Q: How does a small protein hold on to a mostly helical surface that mixes exposed aromatic rings, clustered acids and polar amides? That is the problem posed by the DNA mimic protein DMP19 C-terminal domain-containing protein from Sphingomonas.

The target sequence: MIGSIQVAKADMVAQEPWQLCLQVGYAIERLKERGCEAELSLDALHFANLWEYLGEITNGGHAQYHENEEDCTRHLEGMSELLLRIGLPGHADLLNKFGRVVVENEDHILDLWASGDHMAAKELFYNLDDHFAELERREGKLQDHLRNWLAQQPWIVTEEDQR

The starting 75-residue minibinder: MVREEFQELLRELFPYYESRPSNDAGLFRYNGIKLFVVFDRSGRVSRVYDLNRDDDRVPPLTDEELEEIIERLRR

A: It has to repay the cost of stripping water from polar groups while fitting the nonpolar ones. Nothing here is measured; structures and outcomes alike are predicted. Each round changes the best design so far, called the reference, and is compared with it.

Q: What's the predicted verdict on the binder changes L27→F/F36→L/Y49→H?

A: Unfavourable, with weaker predicted binding. Binder F36 lies against target W18, L22 and W51, and leucine no longer reaches W51. The new F27 picks up that tryptophan, while H49 keeps tyrosine's partners. Poorer coverage of this hydrophobic patch may be the cost, though no change is isolated.

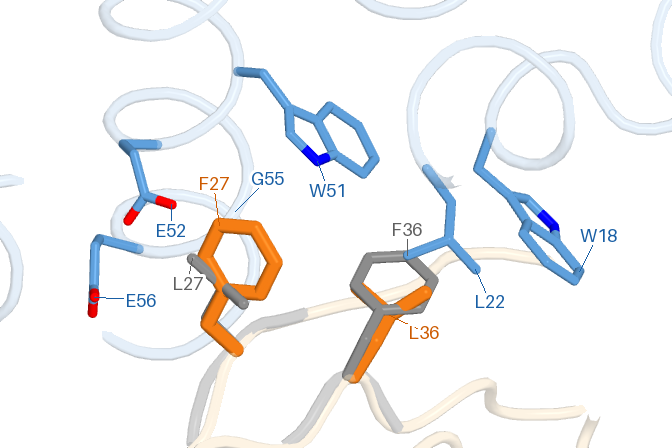
L27→F and F36→L near target W18, L22 and W51, with old side chains gray, new ones orange and target residues blue. In every panel, a dashed line is a polar contact in that particular model; only those that persist from model to model count as bonds in the text.

Q: Is it correct to say that K34→S/R53→K/R57→Q outperforms the reference?

A: Incorrect; it is predicted to underperform badly. Binder K34 loses its salt bridge to target E52, and binder R57 its bridge to target D11. Position 53 bonds through its backbone, which lysine preserves, so the lost charge pairs are the likelier cause.

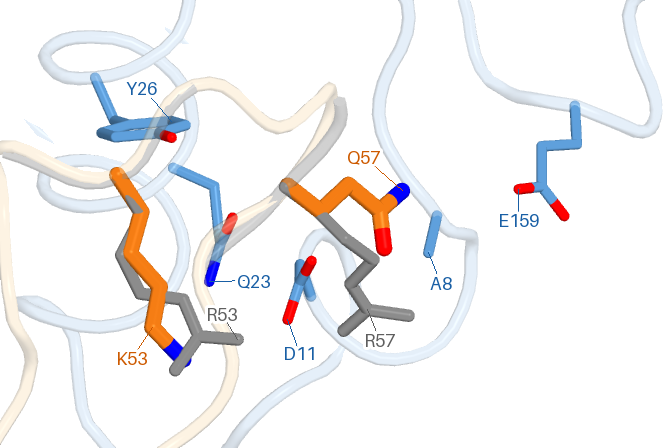
R57→Q and R53→K near target D11, Q23 and Y26.

Q: If R29→T/R53→L were made, would it lose grip on the target?

A: Yes, its modelled grip loosens. On the binder's first strand, R29 pairs with target E52, E56 and E69. Short, uncharged threonine only grazes that acidic cluster, which probably explains the loss, since L53 keeps the backbone bonds.

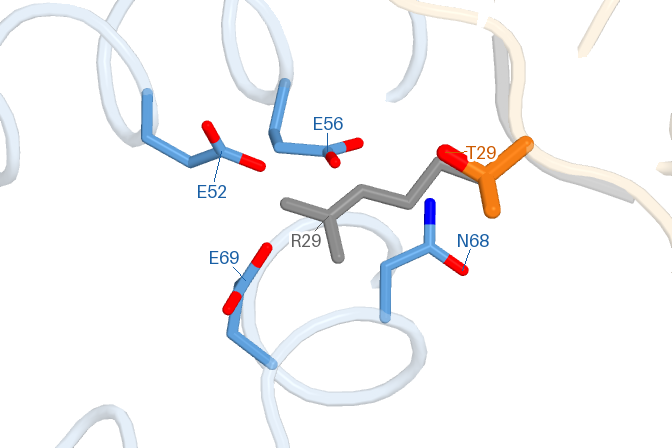
R29→T beside target E52, E56, N68 and E69.

Q: Is S19→E/A25→P/L27→K predicted to strengthen or weaken binding?

A: Predicted to weaken it greatly. The variant cannot be placed reliably, so its contacts are unknown. In the reference, the backbone at binder 25 and 27 bonds to target G55, T58, N59 and Q64. Proline could distort that strand, and lysine may suit leucine's close packing poorly.

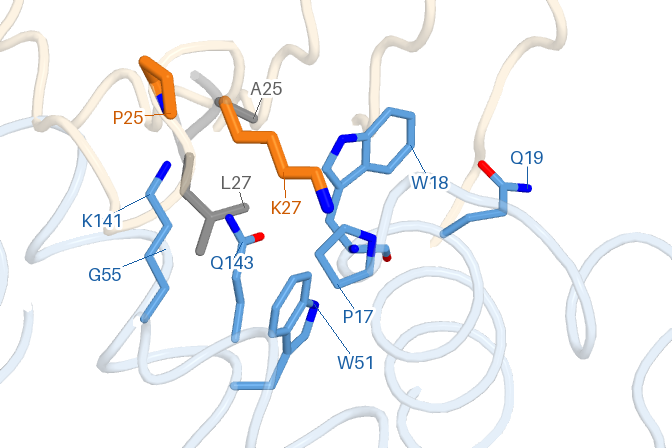
L27→K and A25→P laid onto the earlier design's pose, near target W18, W51 and G55.

Q: What's the verdict on K34→R/F36→I/D55→S?

A: Very unfavourable, with much weaker predicted binding. On the second strand, R34 keeps the charge but misses target E52, and I36 touches target L22 without either tryptophan. S55 adds a hydrogen bond to target Y26, apparently too little to compensate.

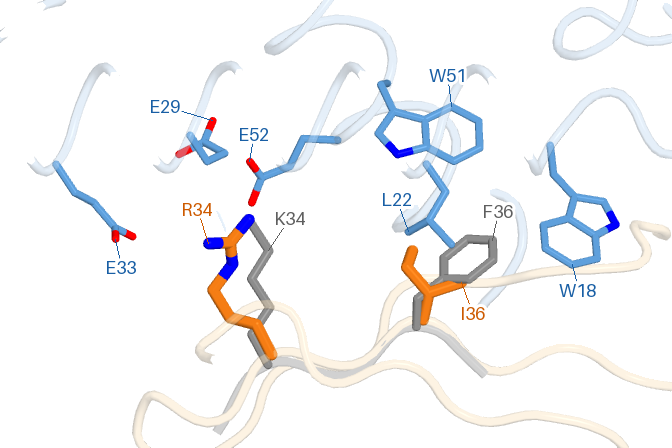
F36→I and K34→R with target W18, L22, W51 and E52.

Q: Is it correct that S22→V/D24→T/V58→W binds better than the reference?

A: No, it is expected to do far worse. Binder D24 gives up a salt bridge to target K141 and a hydrogen bond to Q143. Bulky W58 still rests on target L22 and Y26, but loses the backbone bond to Q23, and neighbouring binder R57 loses its salt bridge. Either change could be responsible; binder position 22 has no lasting contact.

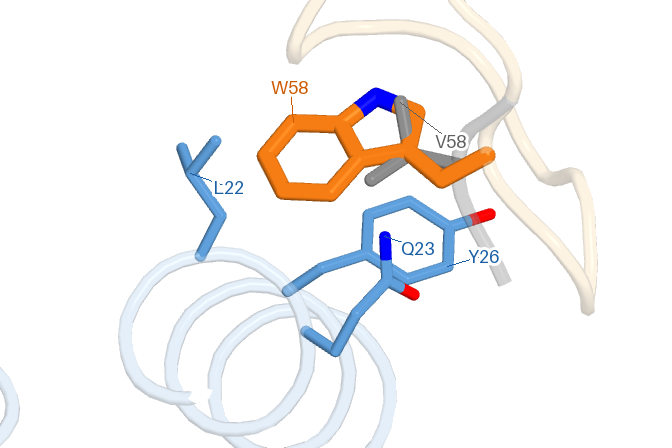
V58→W against target L22, Q23 and Y26.

Q: Would S19→K/R29→E/V38→L lose grip?

A: Yes, its predicted grip loosens sharply. E29 puts a negative charge beside target E56, probably turning attraction into repulsion. L38 still meets target W18, and K19 finds no stable partner.

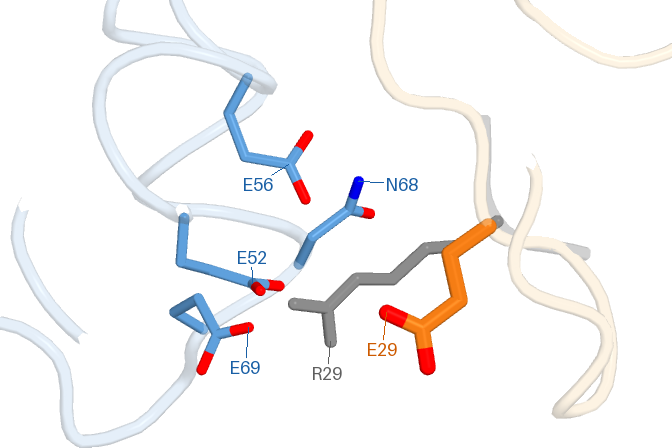
R29→E among target E52, E56, N68 and E69.

Q: Is F28→H/R57→D predicted to strengthen or weaken binding?

A: Neither; predicted binding stays about the same, and the starting design remains the reference. H28 adds a hydrogen bond to target N59, while D57 loses the bridge to target D11. These may cancel, or that bridge may matter little, which would point to binder K34 in the earlier K34→S/R53→K/R57→Q loss.

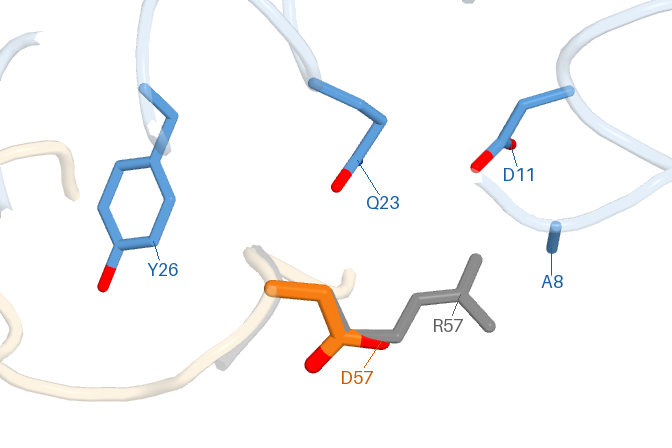
R57→D near target D11, Q23 and Y26.

Q: What's the verdict on F14→N/E18→N/R29→K?

A: Favourable: predicted binding improves, and this becomes the reference. K29 retains arginine's salt bridges to the acidic cluster. In the binder's loop, N14 now brushes target N59 and Q64, while N18 has no settled contact. The contacts don't clearly explain the gain.

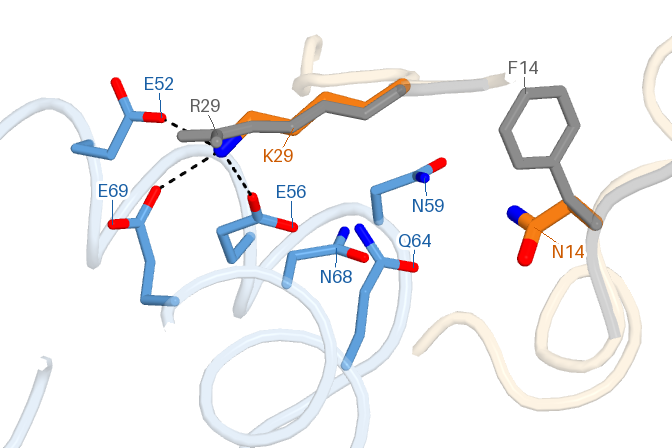
R29→K and F14→N with target E52, E56, N59, Q64 and E69.

Q: Is it correct to say that L27→M/F28→M/Y49→R outperforms this new reference?

A: Incorrect; it falls far short in the predictions. M27 reaches target W51 but loses backbone bonds to N59 and Q64, and binder P15 and Y16 lose contacts too. M28 stays marginal. R49 puts a charge against hydrophobic target W18 and L22, plausibly a poor substitute for tyrosine's ring.

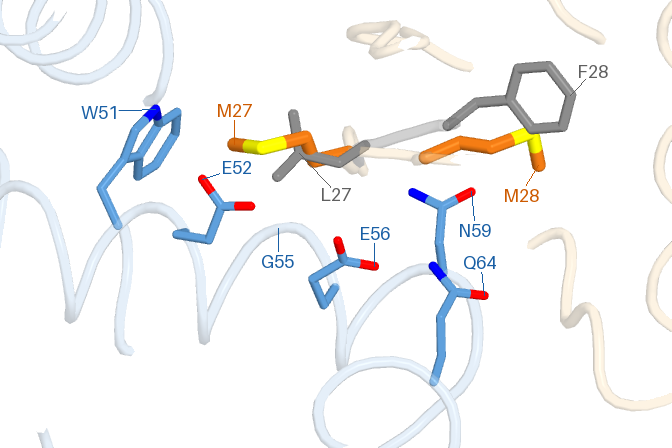
L27→M and F28→M near target W51, G55, N59 and Q64.

Q: If D54→E/D55→G/V58→A were made, would its grip loosen?

A: No, its computed grip stays about the same, so the reference stands. E54 loses the bridge to target R34, and A58 no longer reaches target L22. Backbone bonds to target Y26 and Q23 persist, suggesting that this loop depends little on those side chains.

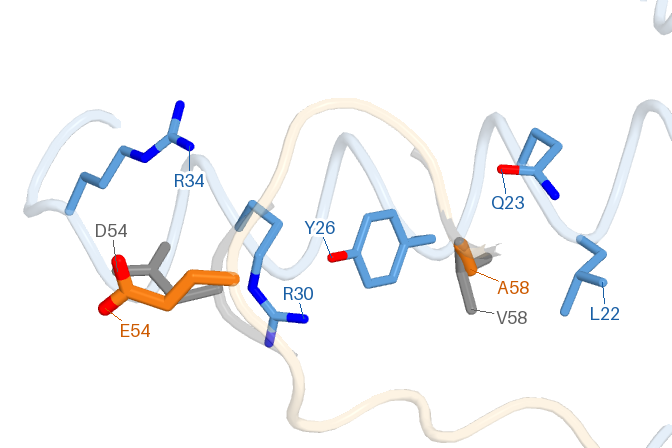
V58→A and D54→E with target L22, Q23, Y26 and R34.

Q: Should A25→I/D55→G strengthen or weaken binding?

A: It is predicted to strengthen it, and both changes carry forward. I25 keeps alanine's backbone bond to target T58 and adds packing against W18 and T58. Binder G55 simply keeps the backbone bond to target Y26. The larger hydrophobic side chain is the likelier contributor, though it isn't tested alone.

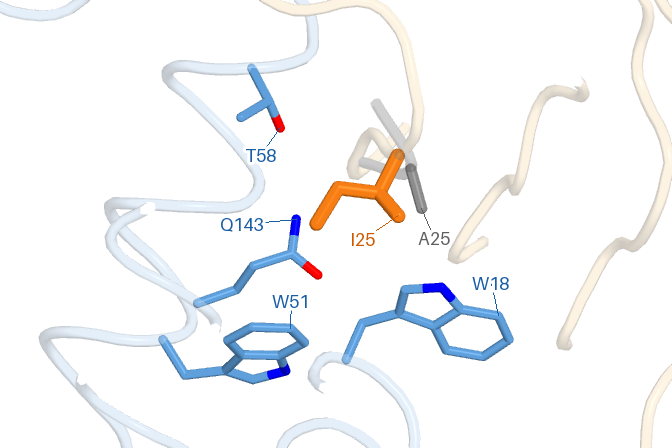
A25→I beside target W18, W51 and T58.

Q: Is it correct that D54→H/V58→L outperforms the reference?

A: Incorrect; predicted performance is on par, and neither change is kept. L58 preserves valine's contacts, while the salt bridges to target R34 and D11 disappear. Both again look dispensable, as solvent-exposed charge pairs often are.

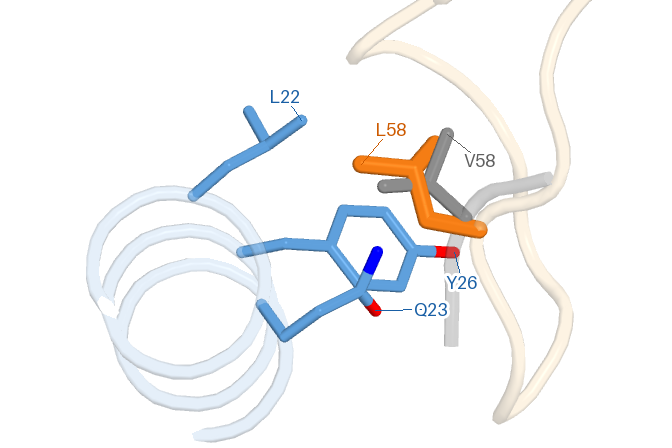
V58→L against target L22, Q23 and Y26.

Q: Would S19→P/F39→Y/R47→Q lose grip on the target?

A: No, its modelled grip tightens, making it the reference. Y39 hydrogen-bonds to target N59, where phenylalanine had no lasting contact. Position 19 leaves target K122, and its loop rearranges: binder Y17 rests on N59 and binder N18 pairs with its backbone, while binder R20 and P21 give up their earlier packing. Proline may favour that shape. Position 47 stays peripheral, and the credit belongs to the set.

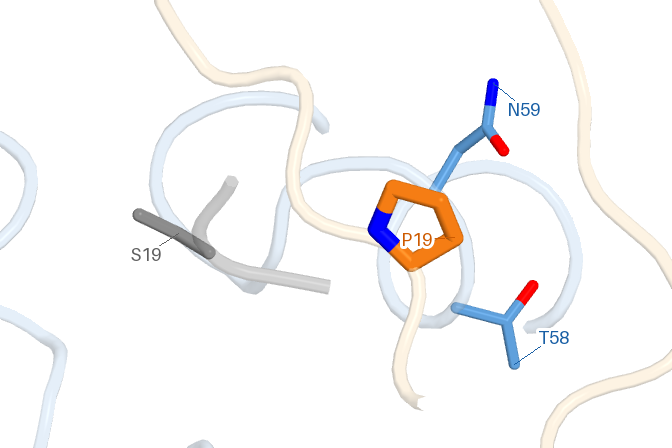
S19→P near target T58 and N59, with the old binder laid onto the new pose.

Q: Is Y16→T/L27→M predicted to strengthen or weaken binding?

A: Neither; predicted binding is about level, and the reference stays. T16 trades hydrogen bonds to target E67 and H118 for one to Q64, retaining much of the packing. M27 keeps its backbone bonds this time, so methionine alone seems unlikely to explain the large loss with L27→M/F28→M/Y49→R.

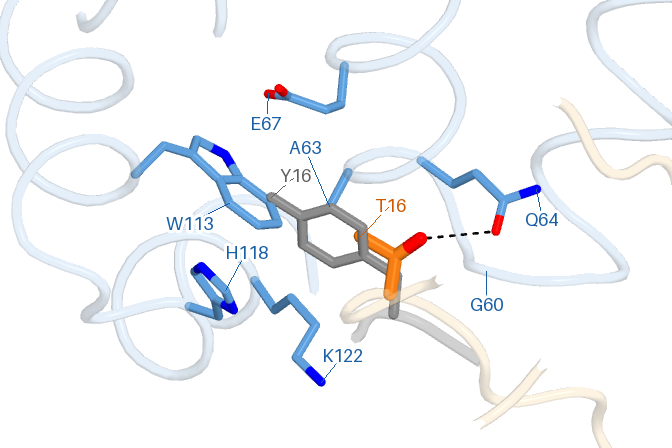
Y16→T among target Q64, E67, W113, H118 and K122.

Q: What's the verdict on L51→H/D54→N?

A: Unfavourable, with weaker binding predicted. H51 gains packing on target Y26 and a hydrogen bond to target E29, but binder R53 loses its backbone bond to target R30. N54 drops the bridge to target R34, a loss tolerated before, so histidine disturbing the loop is the more plausible cause.

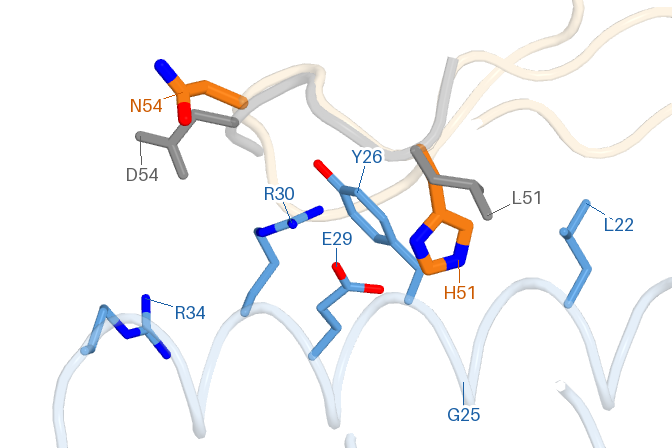
L51→H and D54→N near target Y26, E29, R30 and R34.

Q: Is it correct to say that P19→N/G26→L outperforms the reference?

A: Incorrect; it is predicted to underperform. L26 gains packing on target N59, but binder Y17 loses its own, and binder L27 loses its backbone bond to target Q64. N19 has no stable partner. Crowding at position 26 or a looser loop without proline could each account for this.

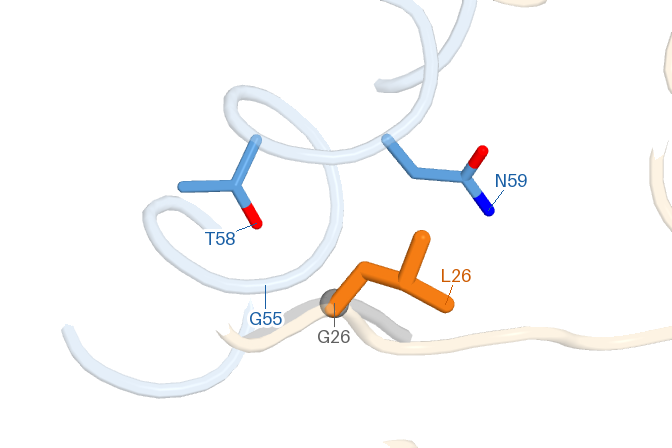
G26→L beside target G55, T58 and N59.

Q: Which design comes out best overall?

A: The one carrying F14→N/E18→N/S19→P/A25→I/R29→K/F39→Y/R47→Q/D55→G. It is predicted to bind far better than the start, with a confidently modelled interface.

Its sequence: MVREEFQELLRELNPYYNPRPSNDIGLFKYNGIKLFVVYDRSGRVSQVYDLNRDGDRVPPLTDEELEEIIERLRR

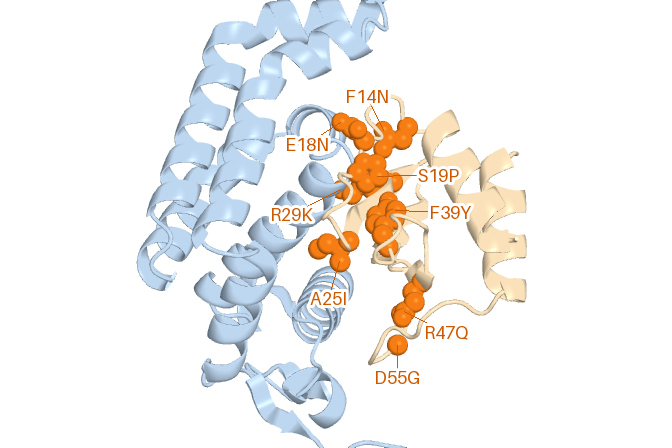
The whole final complex, with the target pale blue, the binder pale orange and side chains that differ from the start as orange spheres.

Q: What does this target want from a binder?

A: The predictions favour positive charge facing target E52, E56 and E69: lysine or arginine at binder 29, and lysine at 34. They favour hydrophobic cover over target W18, L22 and W51, supplied by binder I25, V38 and the rings of F36 and Y49. Binder L27 holds its backbone against target G55, N59 and Q64. Around it, the preferred design adds hydrogen bonds from binder Y39 and the N18 backbone to target N59, and keeps binder D24 paired with target K141.

Binder positions 16, 54 and 57 appear more forgiving, and 58 accepts alanine or leucine. Since the changes come in groups, the warnings are inferences, but the predictions argue against threonine or an acid at 29, aliphatic replacements at 36, arginine at 49, tryptophan at 58, and anything that disturbs the backbone bonds from 25 to 27.